# Side-chain preferences of a minibinder against a Phytoplasma RNA methyltransferase

The target is ribosomal RNA small subunit methyltransferase A from Phytoplasma: MIKNEQHVFKKKYGQNFLNNSKILNLIVESAGISNKNIVEIGPGKGALTKLLVLKAKNILAYEIDFTLKKFLFFPKYCNIHIIYDNFLKRDIEKDFKQYFGSAQEEVVLVGNLPYHIVSAVLFKIFTISQIKSFTIMLQKELACRILSDPFVKNYNSLSVICQSLAIIDVIKIVKKTNFYPRPKVDGMVLKFTKKQFSLREENFLYNVFFKFLKIAFKQKRKQLINNFQDYLNISKSEIISFFVKYRIPLNIRAEEINILELQKIAKLFWSYFQR

The starting design, a 69-residue minibinder, is: MKEELIKFAKDIIADNAGSENQKDDNDEFASIEVKGLTFDERLIVFFGFYFATEEQQKKIIKKLKELNK

Predicted structure:
């Protein structure tokens, strides 16, 4: 039974509306939206949307909260369509064909992502090749986790996956006082530019590296040797022989290894164990 | 056949939004070469597996084996 409609509503969507025009203009400028097809996730009350309609070729926005429709009314513009639905559940290729056309032109994405769905949204965006870059605002703590280097507490598989797939630029740290209602933490605007890969690089990423990462970060506070022993059918003595051969510290954990070195270890591992 | 696998993986990603659980991993997935998929499709399968329960992981593995034949 719904106990408090206002309380359920706030928890369900995590809405915090940005109202600073200087920051909104910086997002638009940094995203590079002029004469581009644009996806907006979570337009909210349309603060960013109002800037996008002036410069974009076409805009497709996804807003899960239908009650915001009264703020997202743009009768003088024919270049915007708003789908009131969950972005995660949409058939994006079908939507792009319908609203952007069959030419498969580059799409730029902008959005304000609540923290509880950010990983799923990021992963979905990475699977959509037409989206070449995206500029998103998220909670500063999660942004710092995505940007983490080795030895930082928050460094994990999400950090490595995101940094492997994209060049990530910090655009702006956004103080919490810029939002209504005020959130508990500051925000951060990140721009992701997807890397282009050769067929050889694509094969390495999917068939070697990402599979390696899933095992290596299975229990990130365990020594890497123990993760391999526990989750691969390889004896500890064989794994130790591999580490000694390539001079990898026996007590190292995945969270202590930068992305370039993780890739090097993954290549050597796959070759050594004939994977 | 590949459309069924891709849709299944997409549904897992969509349904497990907000979950960061790394449940039991299946090392059989690590040993299966993935053929006949585009890079985007391989990312979808990997990210689907990332969010999958053990039972869902077994279903993904079964579908991948069928594709490789």
């Amino acid at each position: 039974m719904i106990k408090n409609e206002q309380h359920v509503f706030k928890k369900k969507y995590g809405q915090n509306f940005l109202n600073n025009s200087k920051i909104l203009n910086l997002i638009v400028e940094s995203a590079g939206i002029s004469n581009k097809n644009i996806v907006e996730i979570g337009p909210g009350k349309g603060a960013l949307t109002k800037l996008l309609v002036l410069k974009a070729k076409n805009i497709l926005a996804y807003e899960i909260d239908f009650t915001l429709k009264k703020f997202l009314f743009f009768p003088k513009y024919c270049n915007i369509h708003i789908i009131y639905d969950n972005f995660l559940k949409r058939d994006i290729e079908k939507d792009f064909k319908q609203y952007f056309g069959s030419a498969q032109e580059e799409v730029v994405l902008v959005g304000n992502l609540p923290y509880h769905i950010v990983s799923a949204v990021l992963f979905k965006i990475f699977t959509i090749s037409q989206i070449k870059s995206f500029t998103i605002m998220l909670q500063k703590e999660l942004a710092c986790r995505i940007l983490s280097d080795p030895f930082v507490k928050n460094y994990n598989s999400l950090s490595v996956i995101c940094q492997s797939l994209a060049i990530i630029d910090v655009i702006k740290i956004v103080k919490k006082t810029n939002f209504y209602p005020r959130p508990k933490v500051d925000g951060m605007v990140l721009k992701f530019t997807k890397k282009q890969f050769s067929l050889r690089e694509e094969n390495f990423l999917y068939n070697v590296f990402f599979k390696f990462l899933k095992i290596a970060f299975k229990q990130k506070r365990k020594q890497l040797i123990n993760n391999f022993q526990d989750y691969l059918n390889i004896s500890k003595s064989e794994i130790i022989s591999f580490f000694v051969k390539y001079r990898i510290p026996l007590n190292i954990r995945a969270e202590e290894i930068n992305i370039l070195e993780l890739q090097k270890i993954a290549k050597l591992f796959w070759s050594y164990f004939q994977r | 056949m590949k459309e069924e696998l891709i849709k299944f993986a997409k549904d897992i990603i969509a349904d497990n939004a907000g979950s960061e659980n790394q449940k039991d991993d299946n090392d059989e997935f690590a040993s299966i070469e993935v053929k006949g998929l585009t890079f985007d499709e391989r990312l979808i399968v990997f990210f689907g597996f990332y969010f999958a329960t053990e039972e869902q992981q077994k279903k993904i593995i079964k579908k991948l084996k069928e594709l490789n034949k």

The site is mostly helical. Target residues F123, I161, Y206 and F210 offer a nonpolar surface, accompanied by the hydroxyls of S119, T127 and S157 and by the lysines K211, K214 and K218. The binder meets it chiefly through helix 3, with further contacts from its first two helices and loops.

All structures and outcomes here come from computation rather than measurement. Each mutant is made from and compared with the current lead, initially the starting design.

## Helix 3 and the connecting loops

E20->L, in the loop after binder helix 1, is predicted to disfavor binding. The glutamate only grazes target S119, yet the mutant has no reliable modelled pose. So light a contact does not explain the loss.

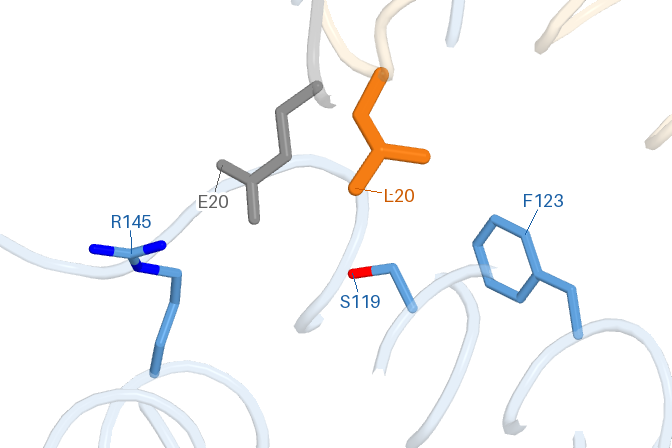
E20->L near target S119, F123 and R145, with the old side chain gray, the new one orange and target residues blue. In every panel, a dashed line is a polar contact in that particular model; the text counts only contacts that most of the models share.

It seems from the prediction that F47->V is strongly unfavorable to binding. On helix 3, the phenylalanine rests against target F123, T127 and I161, whereas with valine the binder cannot be placed with confidence. The short, branched side chain probably fails to span this surface.

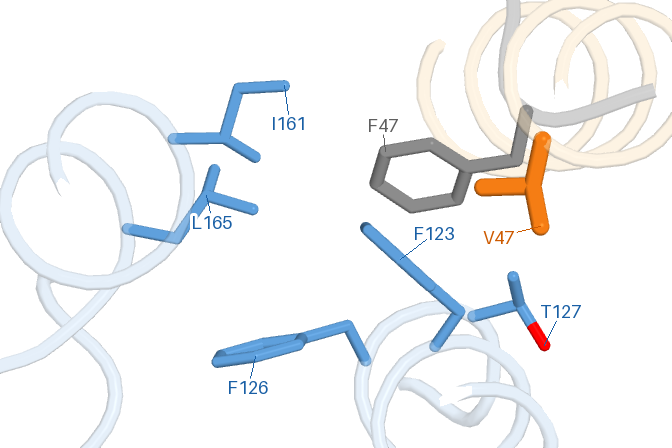
F47->V among target F123, F126, T127, I161 and L165.

The modelled interface after D15->N and L43->F is plausibly much less stable. Binder D15, on helix 1, only brushes target K89, while L43, on helix 3, lies against target F210. The mutant's pose is uncertain. Crowding by the larger ring is a reasonable guess, but neither edit is tested alone.

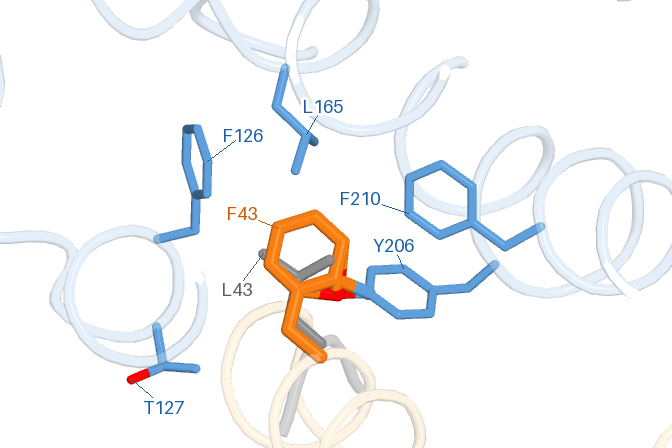
L43->F beside target F126, T127, L165, Y206 and F210.

F47->I amounts to a large predicted setback. No dependable arrangement replaces the ring's contacts with target F123, T127 and I161. Isoleucine is strongly hydrophobic and larger than valine, which suggests that nonpolar character alone is insufficient here.

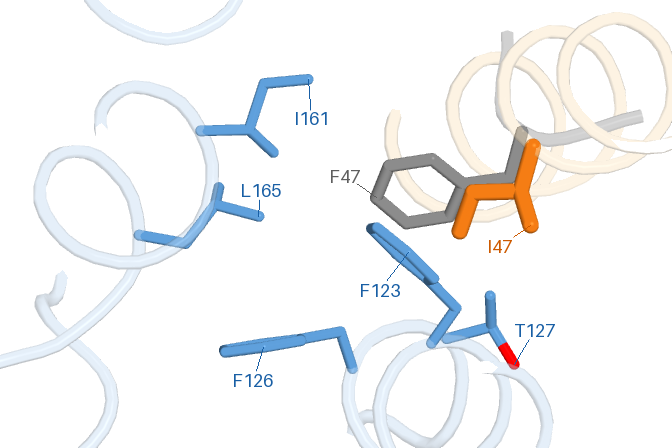
F47->I among target F123, F126, T127, I161 and L165.

Together, V34->Q and F39->R are computed to disfavor binding. Binder V34, in the loop before helix 3, touches target Y206 and makes a backbone hydrogen bond to N207. Binder F39, on the helix, nestles against target F197, E202 and L205. The mutant has no clear pose, perhaps because polar groups replace nonpolar packing, though either edit could be responsible.

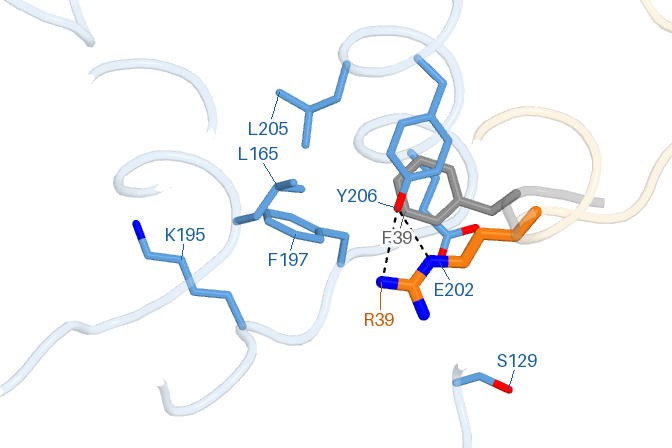
F39->R with target F197, E202, L205 and their neighbors.

F51->K appears highly favorable to predicted binding, and this mutant becomes the current lead. On helix 3, the phenylalanine lies over target S119, A120 and F123. Lysine keeps the contacts with A120 and F123 and adds a hydrogen bond to S119, so its hydrocarbon stem and polar tip may better match this mixed surface.

Elsewhere, binder D24 gains a salt bridge and a backbone hydrogen bond to target K218, and binder Y50 reaches target I161. Binder G18 loses its backbone hydrogen bond with target H116. The benefit may therefore extend beyond the edited position.

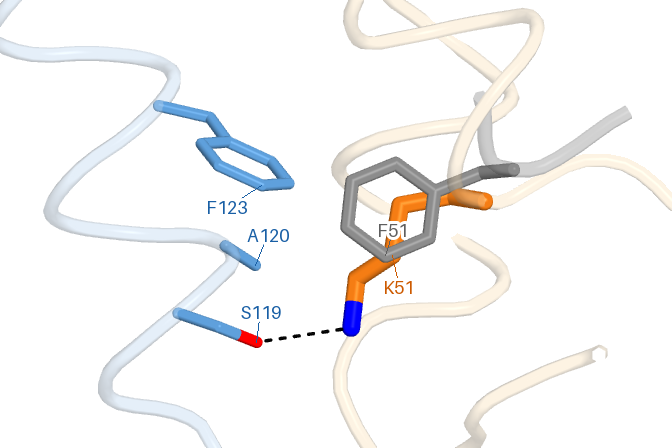
F51->K against target S119, A120 and F123.

## Polar contacts and the aromatic surface

After D40->S, the modelled interface is about as stable as before, and the edit is not kept. The helix 3 aspartate touches target T127 and hydrogen bonds to S129, whereas serine bonds to the T127 backbone. One polar contact may substitute for another. The salt bridge from binder D24 to target K218 disappears without evident cost.

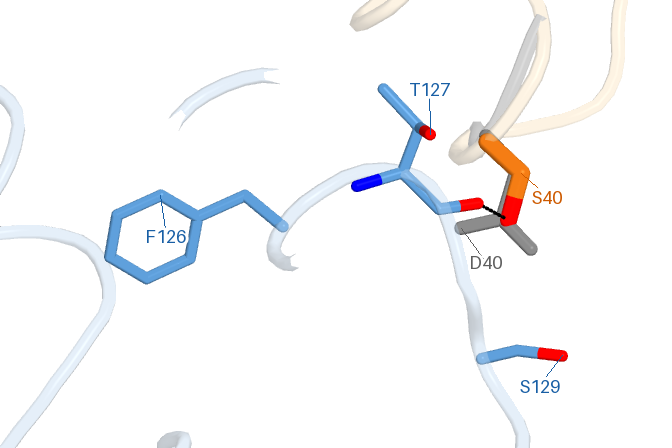
D40->S beside target F126, T127 and S129.

E20->N is a neutral change in the prediction, leaving the current lead in place. In that lead, binder E20 forms a salt bridge with target R145, while asparagine finds no lasting partner. Binder D24 also loses its salt bridges to target K214 and K218 and its backbone hydrogen bond to K218. These loop interactions apparently contribute little, as is common for charge pairs in water.

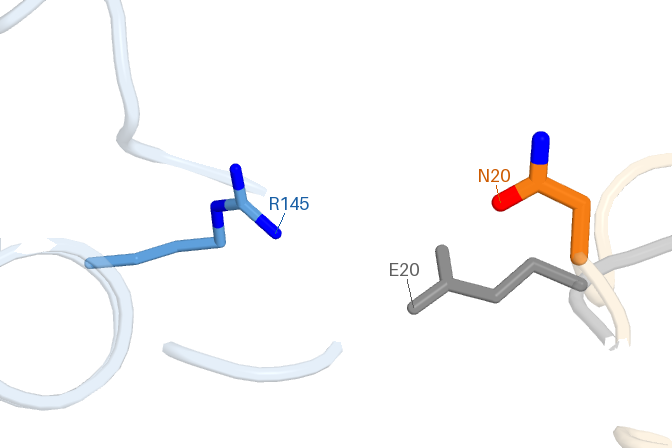
E20->N near target R145.

Combining F39->S and F47->K on helix 3 is expected to disfavor binding heavily. Binder F39 covers target F197, E202 and L205, and binder F47 now meets target F123, F126, T127 and I161. Without both rings, no convincing pose emerges. Lost packing and a charge in nonpolar surroundings are likely causes, but their shares cannot be separated.

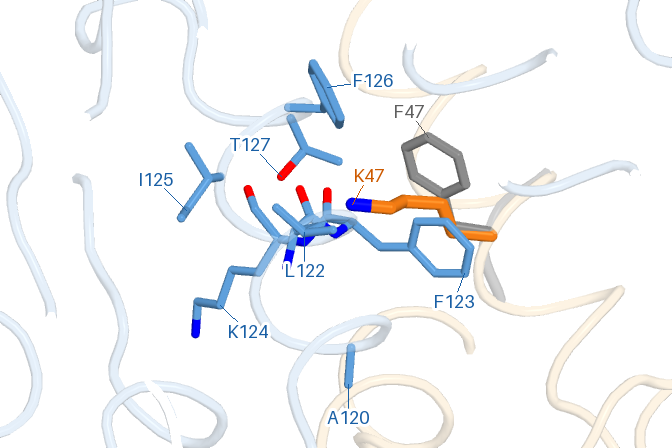
F47->K, with the mutant laid onto the earlier design's pose, near target F123, F126, T127 and adjacent residues.

It seems that R42->Y with F47->L, placed in the current lead, is very unfavorable to modelled binding. Binder R42, on helix 3, leans on target Y206, and binder F47 occupies the patch around target F123. The mutant cannot be positioned reliably. This fits a need for the ring at 47, although the tyrosine may also contribute.

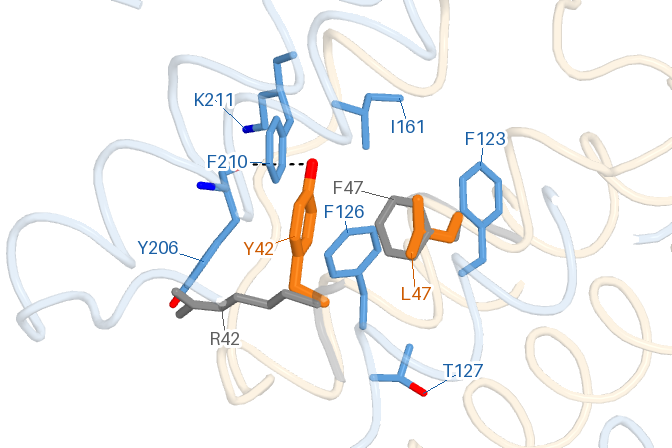
F47->L and R42->Y with target F123, F126, T127, I161, Y206, F210 and K211.

## Helices 1 and 2 and the flanks of helix 3

The computed interface after G18->E and A30->L is plausibly more stable, and both edits are carried forward. In the binder loop, glycine scarcely reaches target H116, whereas glutamate rests against it. On helix 2, leucine retains alanine's contact with target K211 and extends to I215. Both longer side chains may fill open space, but neither can be credited alone. Binder D40 also gains a hydrogen bond to the target S129 backbone, while binder D24 loses its salt bridge to target K218.

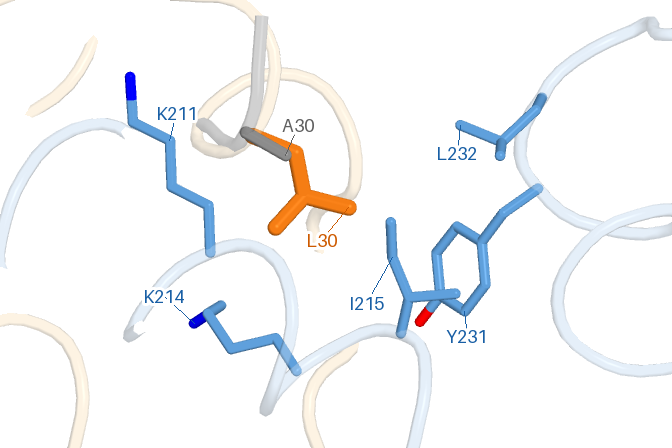
A30->L among target K211, K214, I215, Y231 and L232.

I44->T registers as a neutral change in predicted binding and is set aside. On helix 3, isoleucine sits against target T127, which the smaller threonine only skims. Close packing at this position seems dispensable.

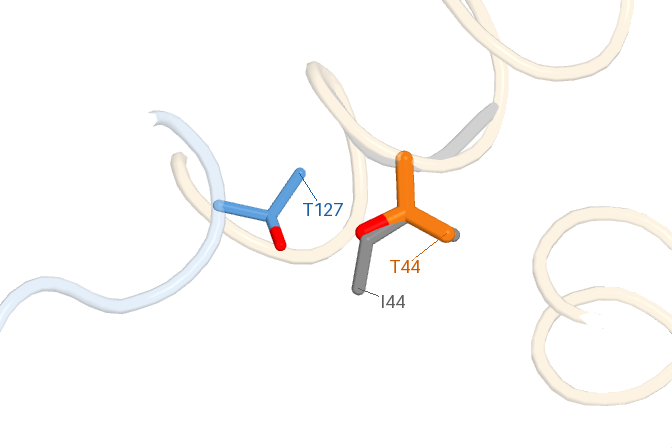
I44->T beside target T127.

D40->S, repeated in the updated lead, has a neutral influence on predicted binding, and aspartate stays. Serine trades contacts with target T127 and S129, including hydrogen bonds to the S129 side chain and backbone, for a bond to the T127 backbone. Binder D24 regains its salt bridge to target K218 and binder F29 adds a backbone hydrogen bond to target K211, possibly compensating.

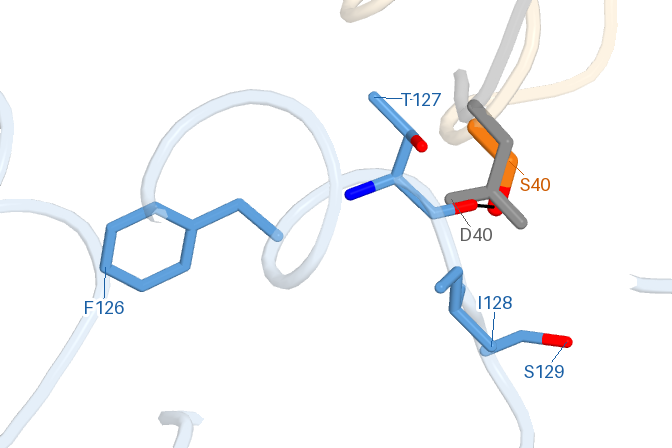
D40->S beside target F126, T127, I128 and S129.

A17->F appears inconsequential for modelled binding and is not adopted. The binder's loop alanine touches target I117, and the ring reaches H116 as well. Binder D15 gains a salt bridge with target K89, and binder K51 settles against target S119. The added contacts bring no clear advantage.

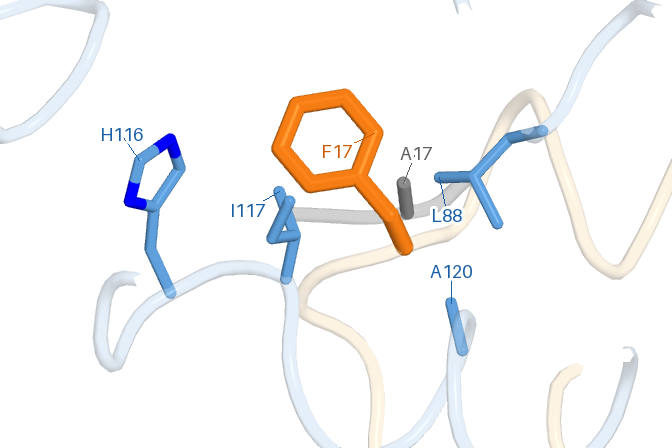
A17->F near target L88, H116, I117 and A120.

With E33->R and L43->I, the interface is predicted to be far less stable. Binder E33, in a loop, lightly touches target N207 and K211, while binder L43 adjoins target F210. The mutant's placement is unresolved. Arginine might repel target K211, or isoleucine's branch near the backbone might fit poorly on helix 3.

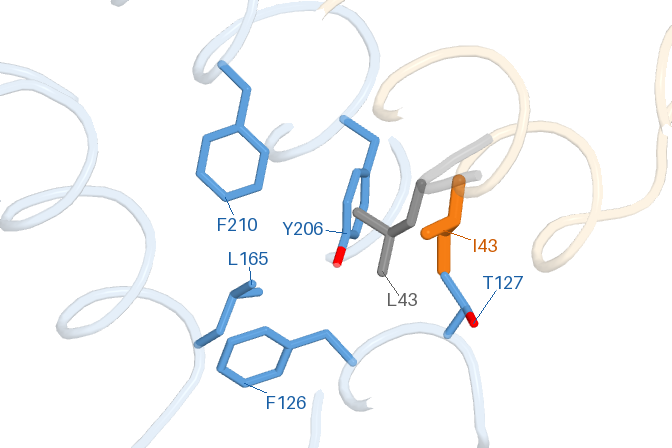
L43->I beside target F126, T127, L165, Y206 and F210.

D27->K is a predicted improvement and joins the current lead. On helix 2, the aspartate makes only glancing contact with target Y231. Lysine lies against that tyrosine and hydrogen bonds to the backbone of target D230. Its greater reach probably helps, as may the removal of a negative charge near an acidic residue.

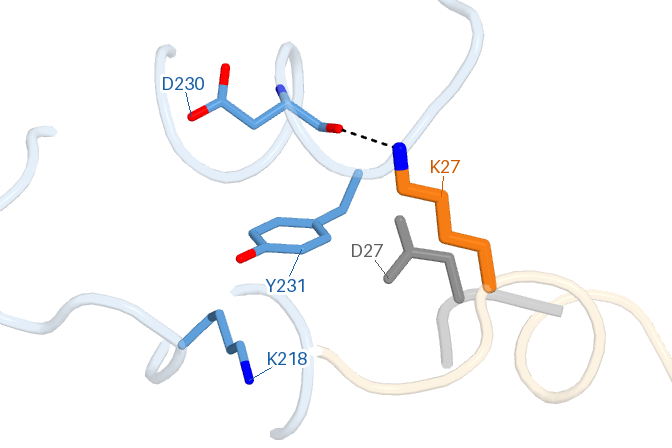
D27->K near target K218, D230 and Y231.

A14->S, on binder helix 1, has a neutral influence on expected binding and is not retained. Both side chains contact target L88, suggesting that the hydroxyl is accommodated without adding anything useful.

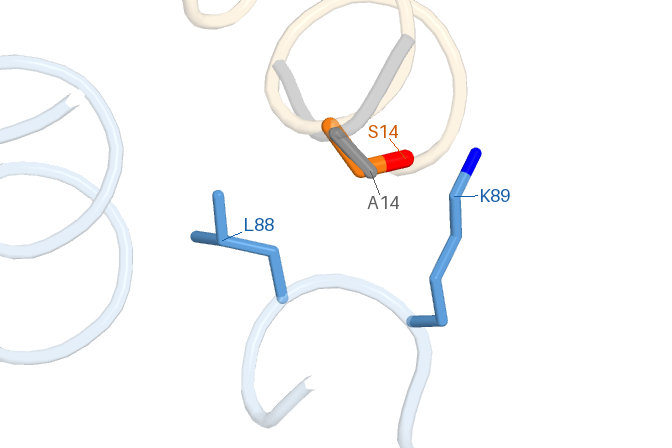
A14->S beside target L88 and K89.

## The interface as a whole

The best design carries G18->E, D27->K, A30->L and F51->K. Its interface is confidently modelled, and its predicted binding is far better than that of the starting design.

Its sequence is: MKEELIKFAKDIIADNAESENQKDDNKEFLSIEVKGLTFDERLIVFFGFYKATEEQQKKIIKKLKELNK

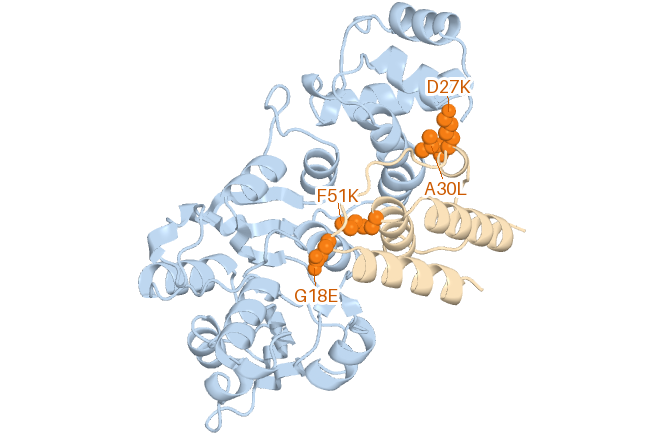
The final complex, with the target pale blue, the binder pale orange and side chains that differ from the start as orange spheres.

The predictions favor a binder whose helix 3 presents aromatic and nonpolar side chains to the target surface around F123, I161, Y206 and F210. Phenylalanine at binder position 47 is the clearest preference, since valine and isoleucine each cost heavily. Keeping binder V34, F39, R42 and L43 is prudent, although each is replaced only alongside another edit. Binder F46 and Y50 make broad contacts but remain untested.

Around this core, the predictions favor long side chains that combine packing with a hydrogen bond: lysine at 51 toward target S119 and F123, and lysine at 27 toward target D230 and Y231. Binder E18 and L30 are favored as a pair. Binder positions 14, 17, 40 and 44 tolerate the alternatives tried, and position 20 accepts polar asparagine but not leucine. The models argue against shrinking the core rings or replacing them with charges, and against assuming that an extra peripheral contact or salt bridge improves binding.